# Design review: a minibinder for an F5/8 type C domain

The target was an F5/8 type C domain-containing protein from *Nematostella vectensis*.

Target sequence: MPAYNARLNNDKAWAAGNRQNQFLQVDFGRQAAVVKIATQGHPKWALQQWVRSYTLSSSEDGQVWRDHVAASGETVFQGNTNPNGIVTNTVSPPLEGRYVRINTKKFSNFIAMRIELYGCFTVQ

Starting binder: MSRRRRREFRPRIDVFRDDDGNLVAVIHAKFDGPPEERRRLAENLRRLPSPDGEIRYVGVRVERL

Computed backbone of the complex, before any changes:
Amino acid sequence: MPAYNARLNNDKAWAAGNRQNQFLQVDFGRQAAVVKIATQGHPKWALQQWVRSYTLSSSEDGQVWRDHVAASGETVFQGNTNPNGIVTNTVSPPLEGRYVRINTKKFSNFIAMRIELYGCFTVQ
Amino acid sequence: MSRRRRREFRPRIDVFRDDDGNLVAVIHAKFDGPPEERRRLAENLRRLPSPDGEIRYVGVRVERL
């Protein structure tokens, strides 16, 4: 198996345009709707690493992105405050697209998270 | 015309830095589709873009929901 040759650093995040925060992008391969997200920090308590807030975005083609905006106008989801607590956020209206991003905003020490997405594929 | 059951998914994604400082992701997904569709989803999940480098995927597994 080839060795991993990937490296991610602050320069790469900045080289991606105005994206100074790191993001995780997921390609579902077809149209999907995400309705809930749950997050946890790093399981090793001593590291004190978790993501405190994030936004979500979606895309049909991986090029044009739309931010999720709640009915209230809020774009920021509140995340974790400790290593092991699970924080669950309803995503309403559903985040629709083939591609989704979890865009990290605030974090403790380092970006580390365990993420569970909940949703359905929309099939024709 | 056909009636279609929505097919649920539940990916779990673990994002950490490894000992070398690289950002790595492990994707564990649950999906209620048949084996062929689960395999296809796993293949798609492995294809995350990385313009200046690659996020290191240490595993992608799609299980039955």

Every structure and effect described here was computed rather than measured.

## The binder's helix and first strand

The first variant combined p.Glu37Pro, p.Asn44Asp and p.Val58Ala. In the binder's helix, Glu37 had formed a salt bridge with target Arg30 and Asn44 had grazed target Asp27, Phe28 and Gly29, while third-strand Val58 had no steady partner. With these edits, the binder was predicted to bind far less avidly and could not be placed reliably. Proline may have disturbed the helix, but no edit was tested alone.

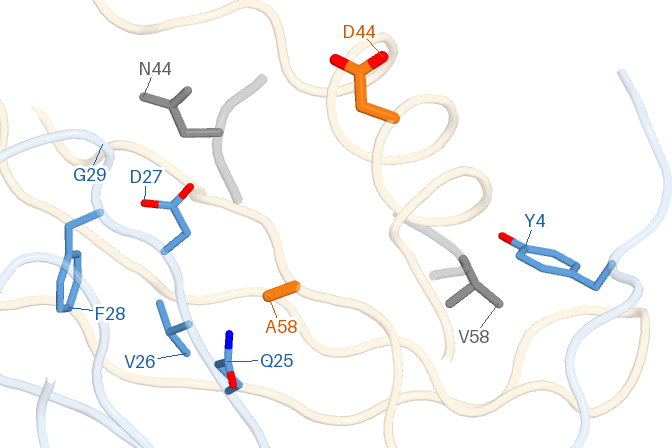
Edits p.Asn44Asp and p.Val58Ala overlaid on the earlier pose, with old side chains gray, new ones orange and target residues, including Tyr4, Asp27 and Phe28, blue. The close-ups each come from a single predicted structure, whose polar contacts are dashed; the discussion ignores those that don't recur across predictions.

The edit p.Phe9Ala removed a first-strand ring that lay against target Phe28, Ala32, Val34, Gly119, Cys120 and Phe121. Predicted affinity fell sharply, and no dependable pose emerged. Alanine was probably too small to cover this largely hydrophobic patch.

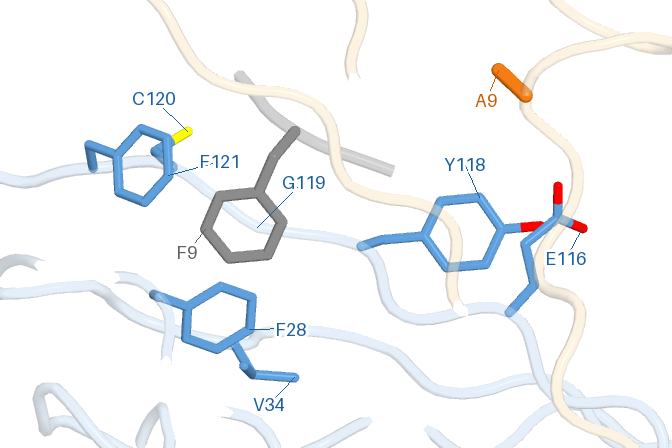
Edit p.Phe9Ala overlaid on the earlier pose, near target Phe28, Val34 and Phe121.

## The binder's third strand and preceding loop

In the third strand, p.Gly59Met replaced a glycine with no steady target contact. The edit greatly hindered modelled binding and left the pose uncertain. The contacts did not explain why, though the binder's fold may have lacked room for methionine.

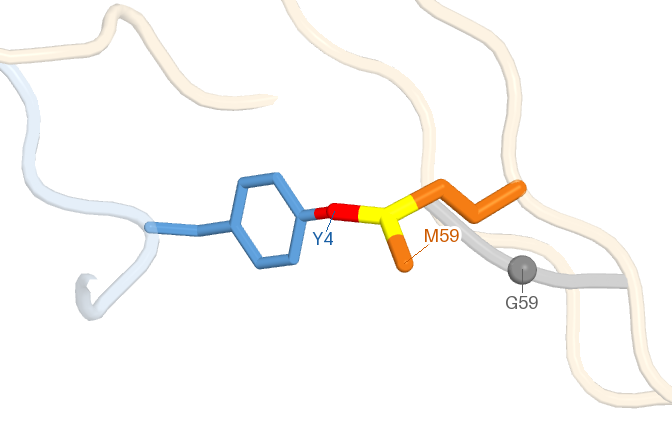
Edit p.Gly59Met with target Tyr4.

The edit p.Ile55Val shortened a loop residue that also lacked a regular target partner. With it, the binder was expected to bind far less avidly. No reliable placement was found, and the contacts offered no reason for so large an effect.

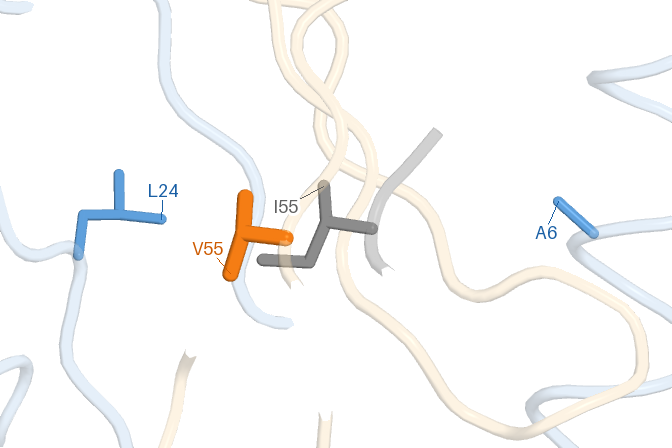
Edit p.Ile55Val with target Ala6 and Leu24.

## The middle of the first strand and the loop

The edit p.Ile13Leu altered a first-strand residue that touched target Leu24 and Ile115 and shared a backbone hydrogen bond with the latter. Computed affinity fell, and the pose became uncertain. Isoleucine branches next to the backbone and favors strands, so it may have supported the pairing better.

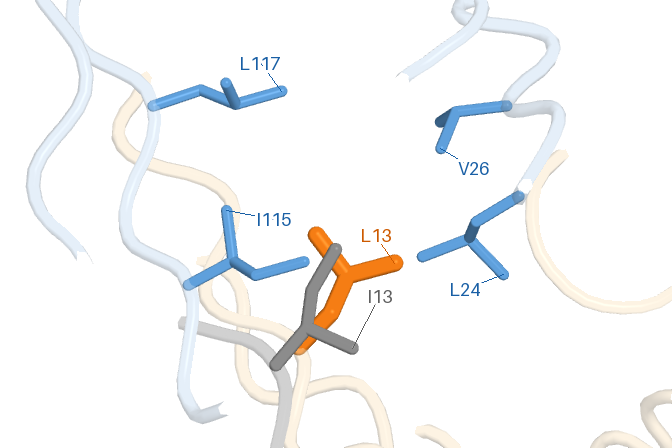
Edit p.Ile13Leu among target Leu24, Val26, Ile115 and Leu117.

In the loop, p.Glu54Lys reversed a charge that had no steady target partner. This hindered predicted binding and gave no trustworthy pose. The contacts left the cause open.

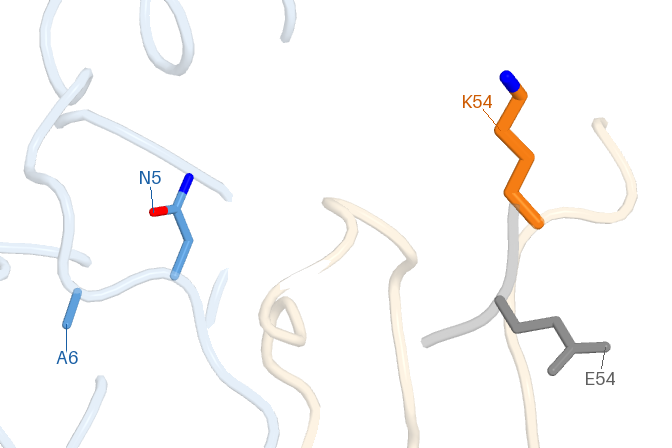
Edit p.Glu54Lys with target Asn5 and Ala6.

The edit p.Pro11Ile replaced a first-strand proline that rested against target Leu117 and hydrogen-bonded to its backbone. With isoleucine, the binder was predicted to bind far more avidly, and this variant succeeded the starting binder as the working design. Ile11 kept the backbone bond and reached target Phe28. Binder Phe9 gained contact with target Leu117 and Tyr118, and binder Val15 with target Leu24, although binder Arg10 lost its salt bridge to target Glu116. Isoleucine probably made the strand more regular while adding hydrophobic surface.

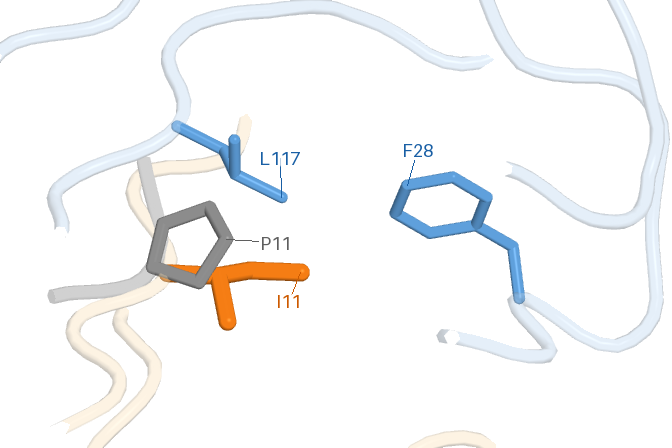
Edit p.Pro11Ile beside target Phe28 and Leu117.

## The surface around target Gln25 to Asp27

The edit p.Leu48Lys put a charge on a loop residue that leaned on target Gln25. Expected affinity held roughly steady. Lys48 had no lasting contact, and target Asp27 traded its contact with binder Asn44 for a salt bridge with binder Arg47, which may have offset the losses.

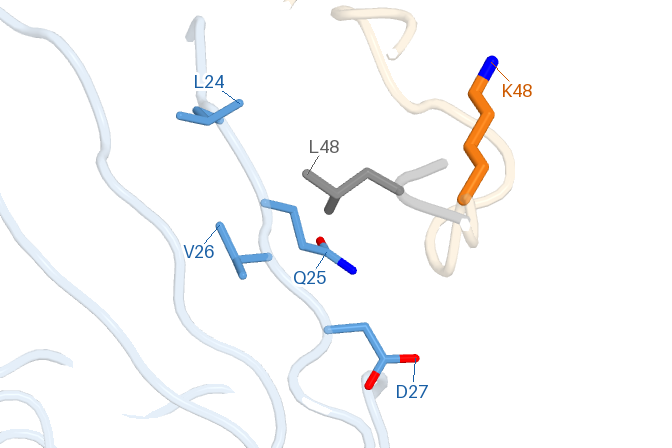
Edit p.Leu48Lys near target Gln25 and Asp27.

In the helix, p.Leu45Ser replaced a leucine that only brushed target Val26 and Asp27. It severely hindered predicted binding. Ser45 found no steady partner, and although binder Ile13 gained contact with target Ile115, binder Leu41 and Asn44 lost target Phe121 and Phe28, respectively. The leucine may have held the helix in position by packing within the binder.

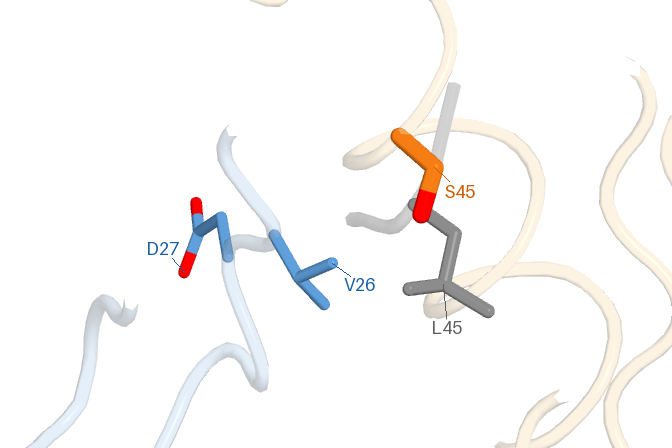
Edit p.Leu45Ser near target Val26 and Asp27.

## The ends of the first strand and other flanking contacts

The edit p.Arg7Leu changed a binder residue that paired with the backbone of target Phe121, touched target Val123 and lay near the positive target Arg30. With it, the binder was predicted to bind about as before. Leu7 retained only the backbone bond, so relief from charge repulsion may have balanced the lost packing.

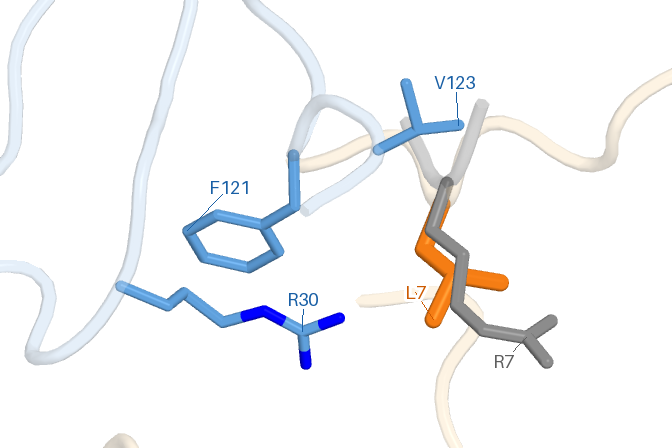
Edit p.Arg7Leu with target Arg30, Phe121 and Val123.

Another variant combined p.Phe16Pro, p.Phe31Val and p.Glu54Gln. In the working design, first-strand Phe16 touched target His42 and Pro43, second-strand Phe31 touched target Phe121, and loop Glu54 now touched target Trp14. Modelled affinity fell. The pose shifted: Pro16 met target Asn9, Val31 kept its partner, Gln54 skimmed target Ala15 and Arg19, and binder Val15 lost target Leu24. Proline may have distorted the strand, but its effect was not isolated.

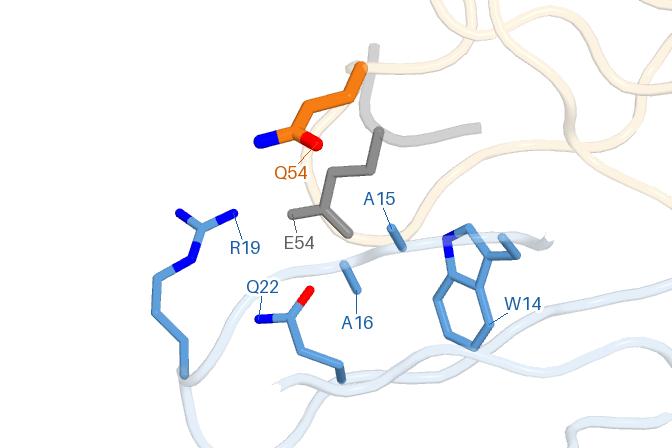
Edit p.Glu54Gln near target Trp14, Ala15 and Arg19.

The edit p.Arg7Tyr placed a ring at the binder position beside target Arg30, Phe121 and Val123. It hindered computed binding. Like leucine, tyrosine kept only the backbone bond to target Phe121, so the contacts did not explain why it fared worse.

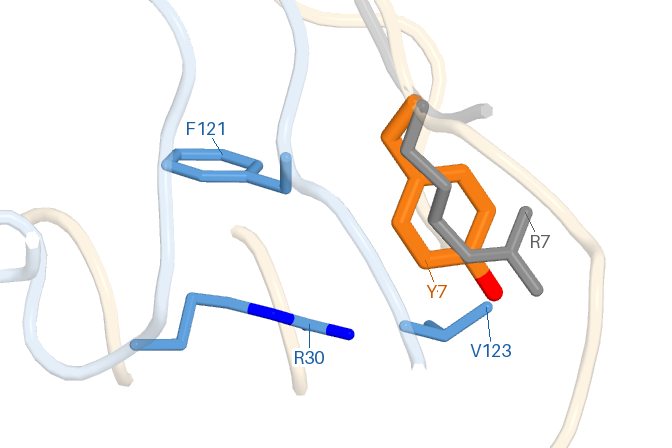
Edit p.Arg7Tyr with target Arg30, Phe121 and Val123.

## The loop after the helix and the strand pairing

The edit p.Pro49Arg replaced a loop proline lying against target Gln25. With arginine, the binder was expected to bind more avidly, and the edit joined p.Pro11Ile in the working design. Arg49 kept that contact and added hydrogen bonding to Gln25, including between backbones, despite approaching the positive target Arg101. Binder Asn44, Arg47 and Asp52 gained polar links to target Phe28, Asp27 and Gln22, respectively, while binder Ile13 lost target Leu24. Proline lacks a backbone NH, so restoring one may have mattered more than adding charge.

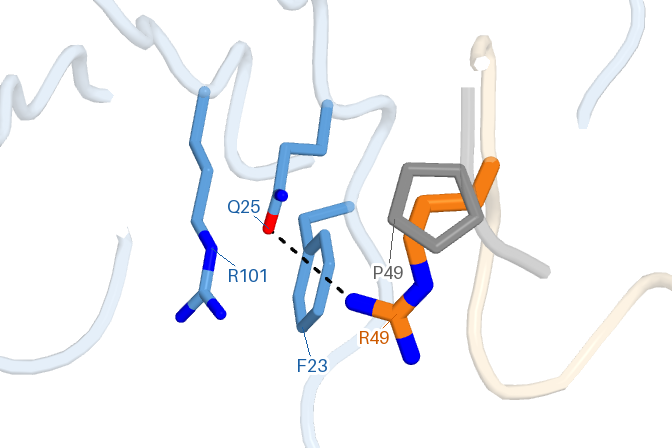
Edit p.Pro49Arg near target Phe23, Gln25 and Arg101, with the old binder overlaid on the new pose.

The edits p.Arg7Tyr, p.Val15Thr and p.Glu37Lys came together. Binder Arg7 and Val15 had paired with the backbones of target Phe121 and Met113, Val15 had also touched target Leu24, and binder Glu37 had bridged to target Arg30. Predicted affinity stayed about level. Both pairings and the Leu24 contact survived, and Thr15 added a hydrogen bond to the Met113 backbone. However, Lys37 faced a like charge in Arg30, and binder Arg49 lost its packing against target Gln25. Gains and losses may have cancelled.

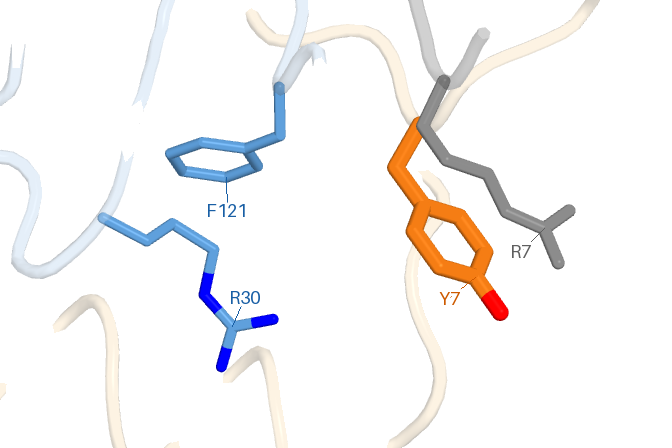
Edit p.Arg7Tyr beside target Arg30 and Phe121.

The edit p.Arg12Gln neutralized a first-strand residue that hydrogen-bonded to target Gln40 and lay against the positive target Arg114. It was essentially neutral for modelled binding. Gln12 only grazed target Ile115 and Glu116, suggesting that reduced repulsion came at the cost of useful contacts.

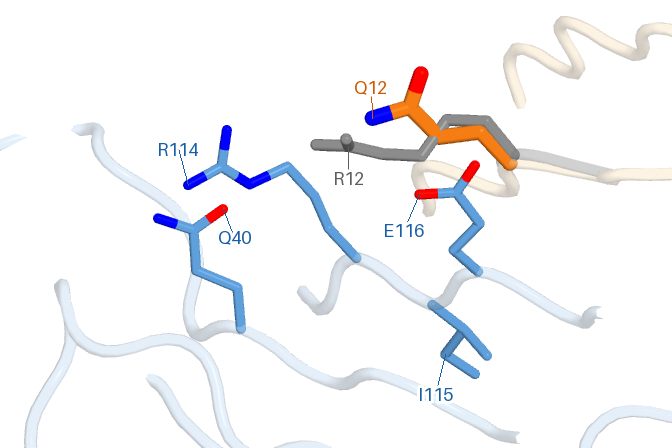
Edit p.Arg12Gln near target Gln40, Arg114 and Glu116.

The edit p.Phe9Met replaced the ring that now touched target Phe28, Ala32 and Leu117 through Phe121. With methionine, the binder was predicted to bind much as before. Met9 retained target Phe28 and Gly119 through Phe121, including a backbone bond to Gly119. Binder Arg10 regained its bridge to target Glu116, and target Phe28 gained contact with binder Leu41 but lost its hydrogen bond with binder Asn44. Given the earlier alanine result, this position seemed to need hydrophobic bulk more than a ring.

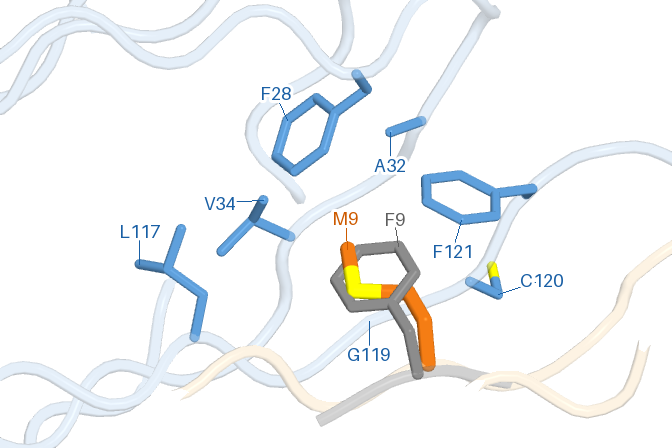
Edit p.Phe9Met among target Phe28, Gly119, Cys120 and Phe121.

## The target's N-terminal segment through Gly29

The edit p.Pro51Met changed a loop proline resting on target Phe23. Computed affinity hardly moved. Met51 touched target Asn21, Gln22 and Phe23 and formed a backbone bond with Phe23, while binder Arg49 lost its packing against target Gln25. That loss, or greater loop flexibility, may have offset the added contacts.

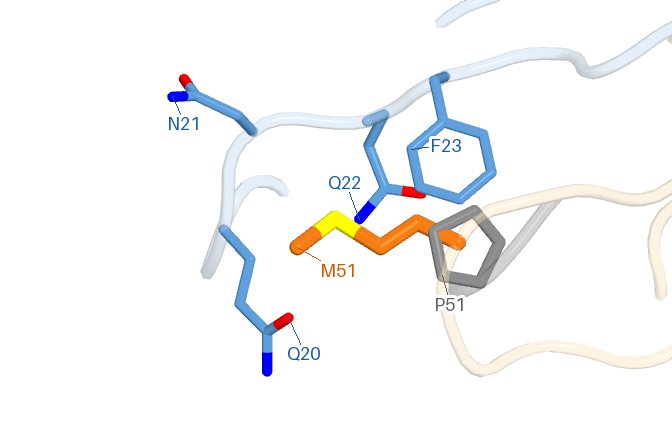
Edit p.Pro51Met beside target Asn21, Gln22 and Phe23.

In the second strand, p.Leu23Ala trimmed a residue with no steady target contact. The edit was predicted to be about binding-neutral. Ala23 touched target Trp14, apparently to little net effect.

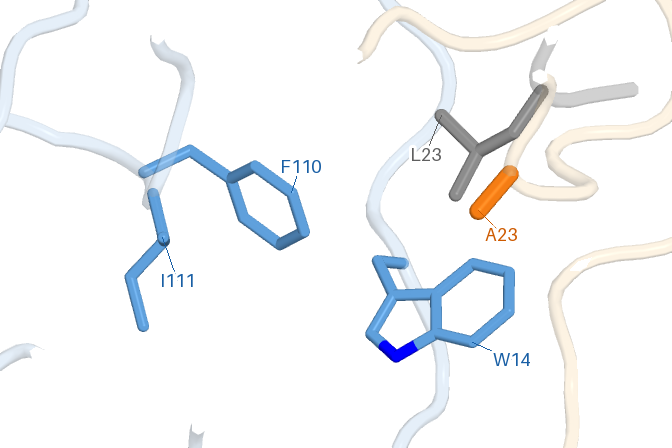
Edit p.Leu23Ala with target Trp14, Phe110 and Ile111.

The edits p.Asn44Ala, p.Arg46Leu and p.Pro51Gly were made together. Helix residue Asn44 had touched target Asp27 through Gly29 and hydrogen-bonded to the Phe28 backbone, nearby Arg46 had no steady partner, and loop Pro51 had rested on target Phe23. With these edits, the binder was predicted to bind more avidly, and all were carried into the working design.

Ala44 still touched target Asp27 and Phe28, Leu46 reached target Asn5 and Ala6 and made a backbone hydrogen bond to target Arg7, and Gly51 paired with the backbone of target Phe23. Binder Leu41 gained target Phe28, while binder Arg49 lost its packing against target Gln25. The reach toward the target's N-terminus may have helped, but no edit could be credited alone.

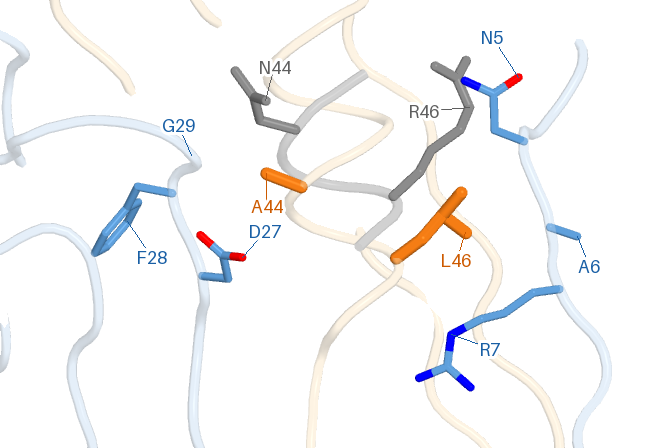
Edits p.Asn44Ala and p.Arg46Leu near target Asn5, Ala6, Arg7, Asp27 and Phe28.

## The whole interface

The best design carried p.Pro11Ile, p.Asn44Ala, p.Arg46Leu, p.Pro49Arg and p.Pro51Gly. It was predicted to bind far better than the start, with a confidently modelled interface.

Final binder: MSRRRRREFRIRIDVFRDDDGNLVAVIHAKFDGPPEERRRLAEALLRLRSGDGEIRYVGVRVERL

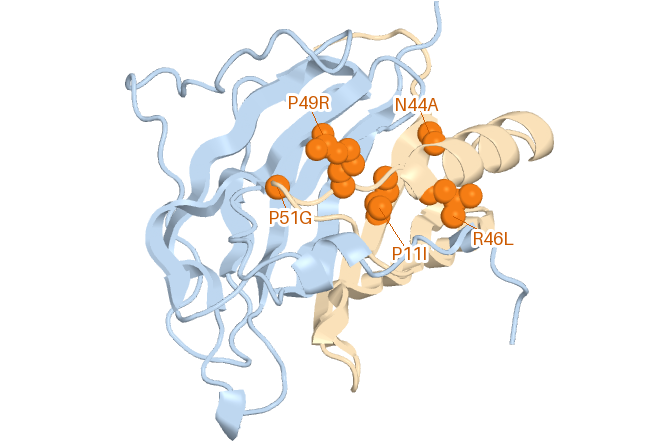
The final complex, with the target pale blue, the binder pale orange and side chains that differ from the start as orange spheres.

The predictions favored backbone pairing along three stretches of the target. Binder positions 7, 9, 11, 13 and 15 followed target Phe121 back to Met113, loop positions 49 and 51 met target Gln25 and Phe23, and positions 56, 58 and 60 met target Asn9, Arg7 and Asn5.

Among binder side chains, they favored a large hydrophobic residue at 9 and isoleucine at 11, both against target Phe28, along with isoleucine at 13, leucine at 45 and arginine over proline at 49. Ala44, Leu46 and Gly51 were favored only as a set. Leucine at 7, glutamine at 12 and lysine at 48 were tolerated without gain.

The predictions argued against a small residue at 9, serine at 45, proline within the first strand and, as single edits, tyrosine at 7 or lysine at 54. They also favored keeping binder Ile55 and Gly59, although neither had a steady target contact at the start.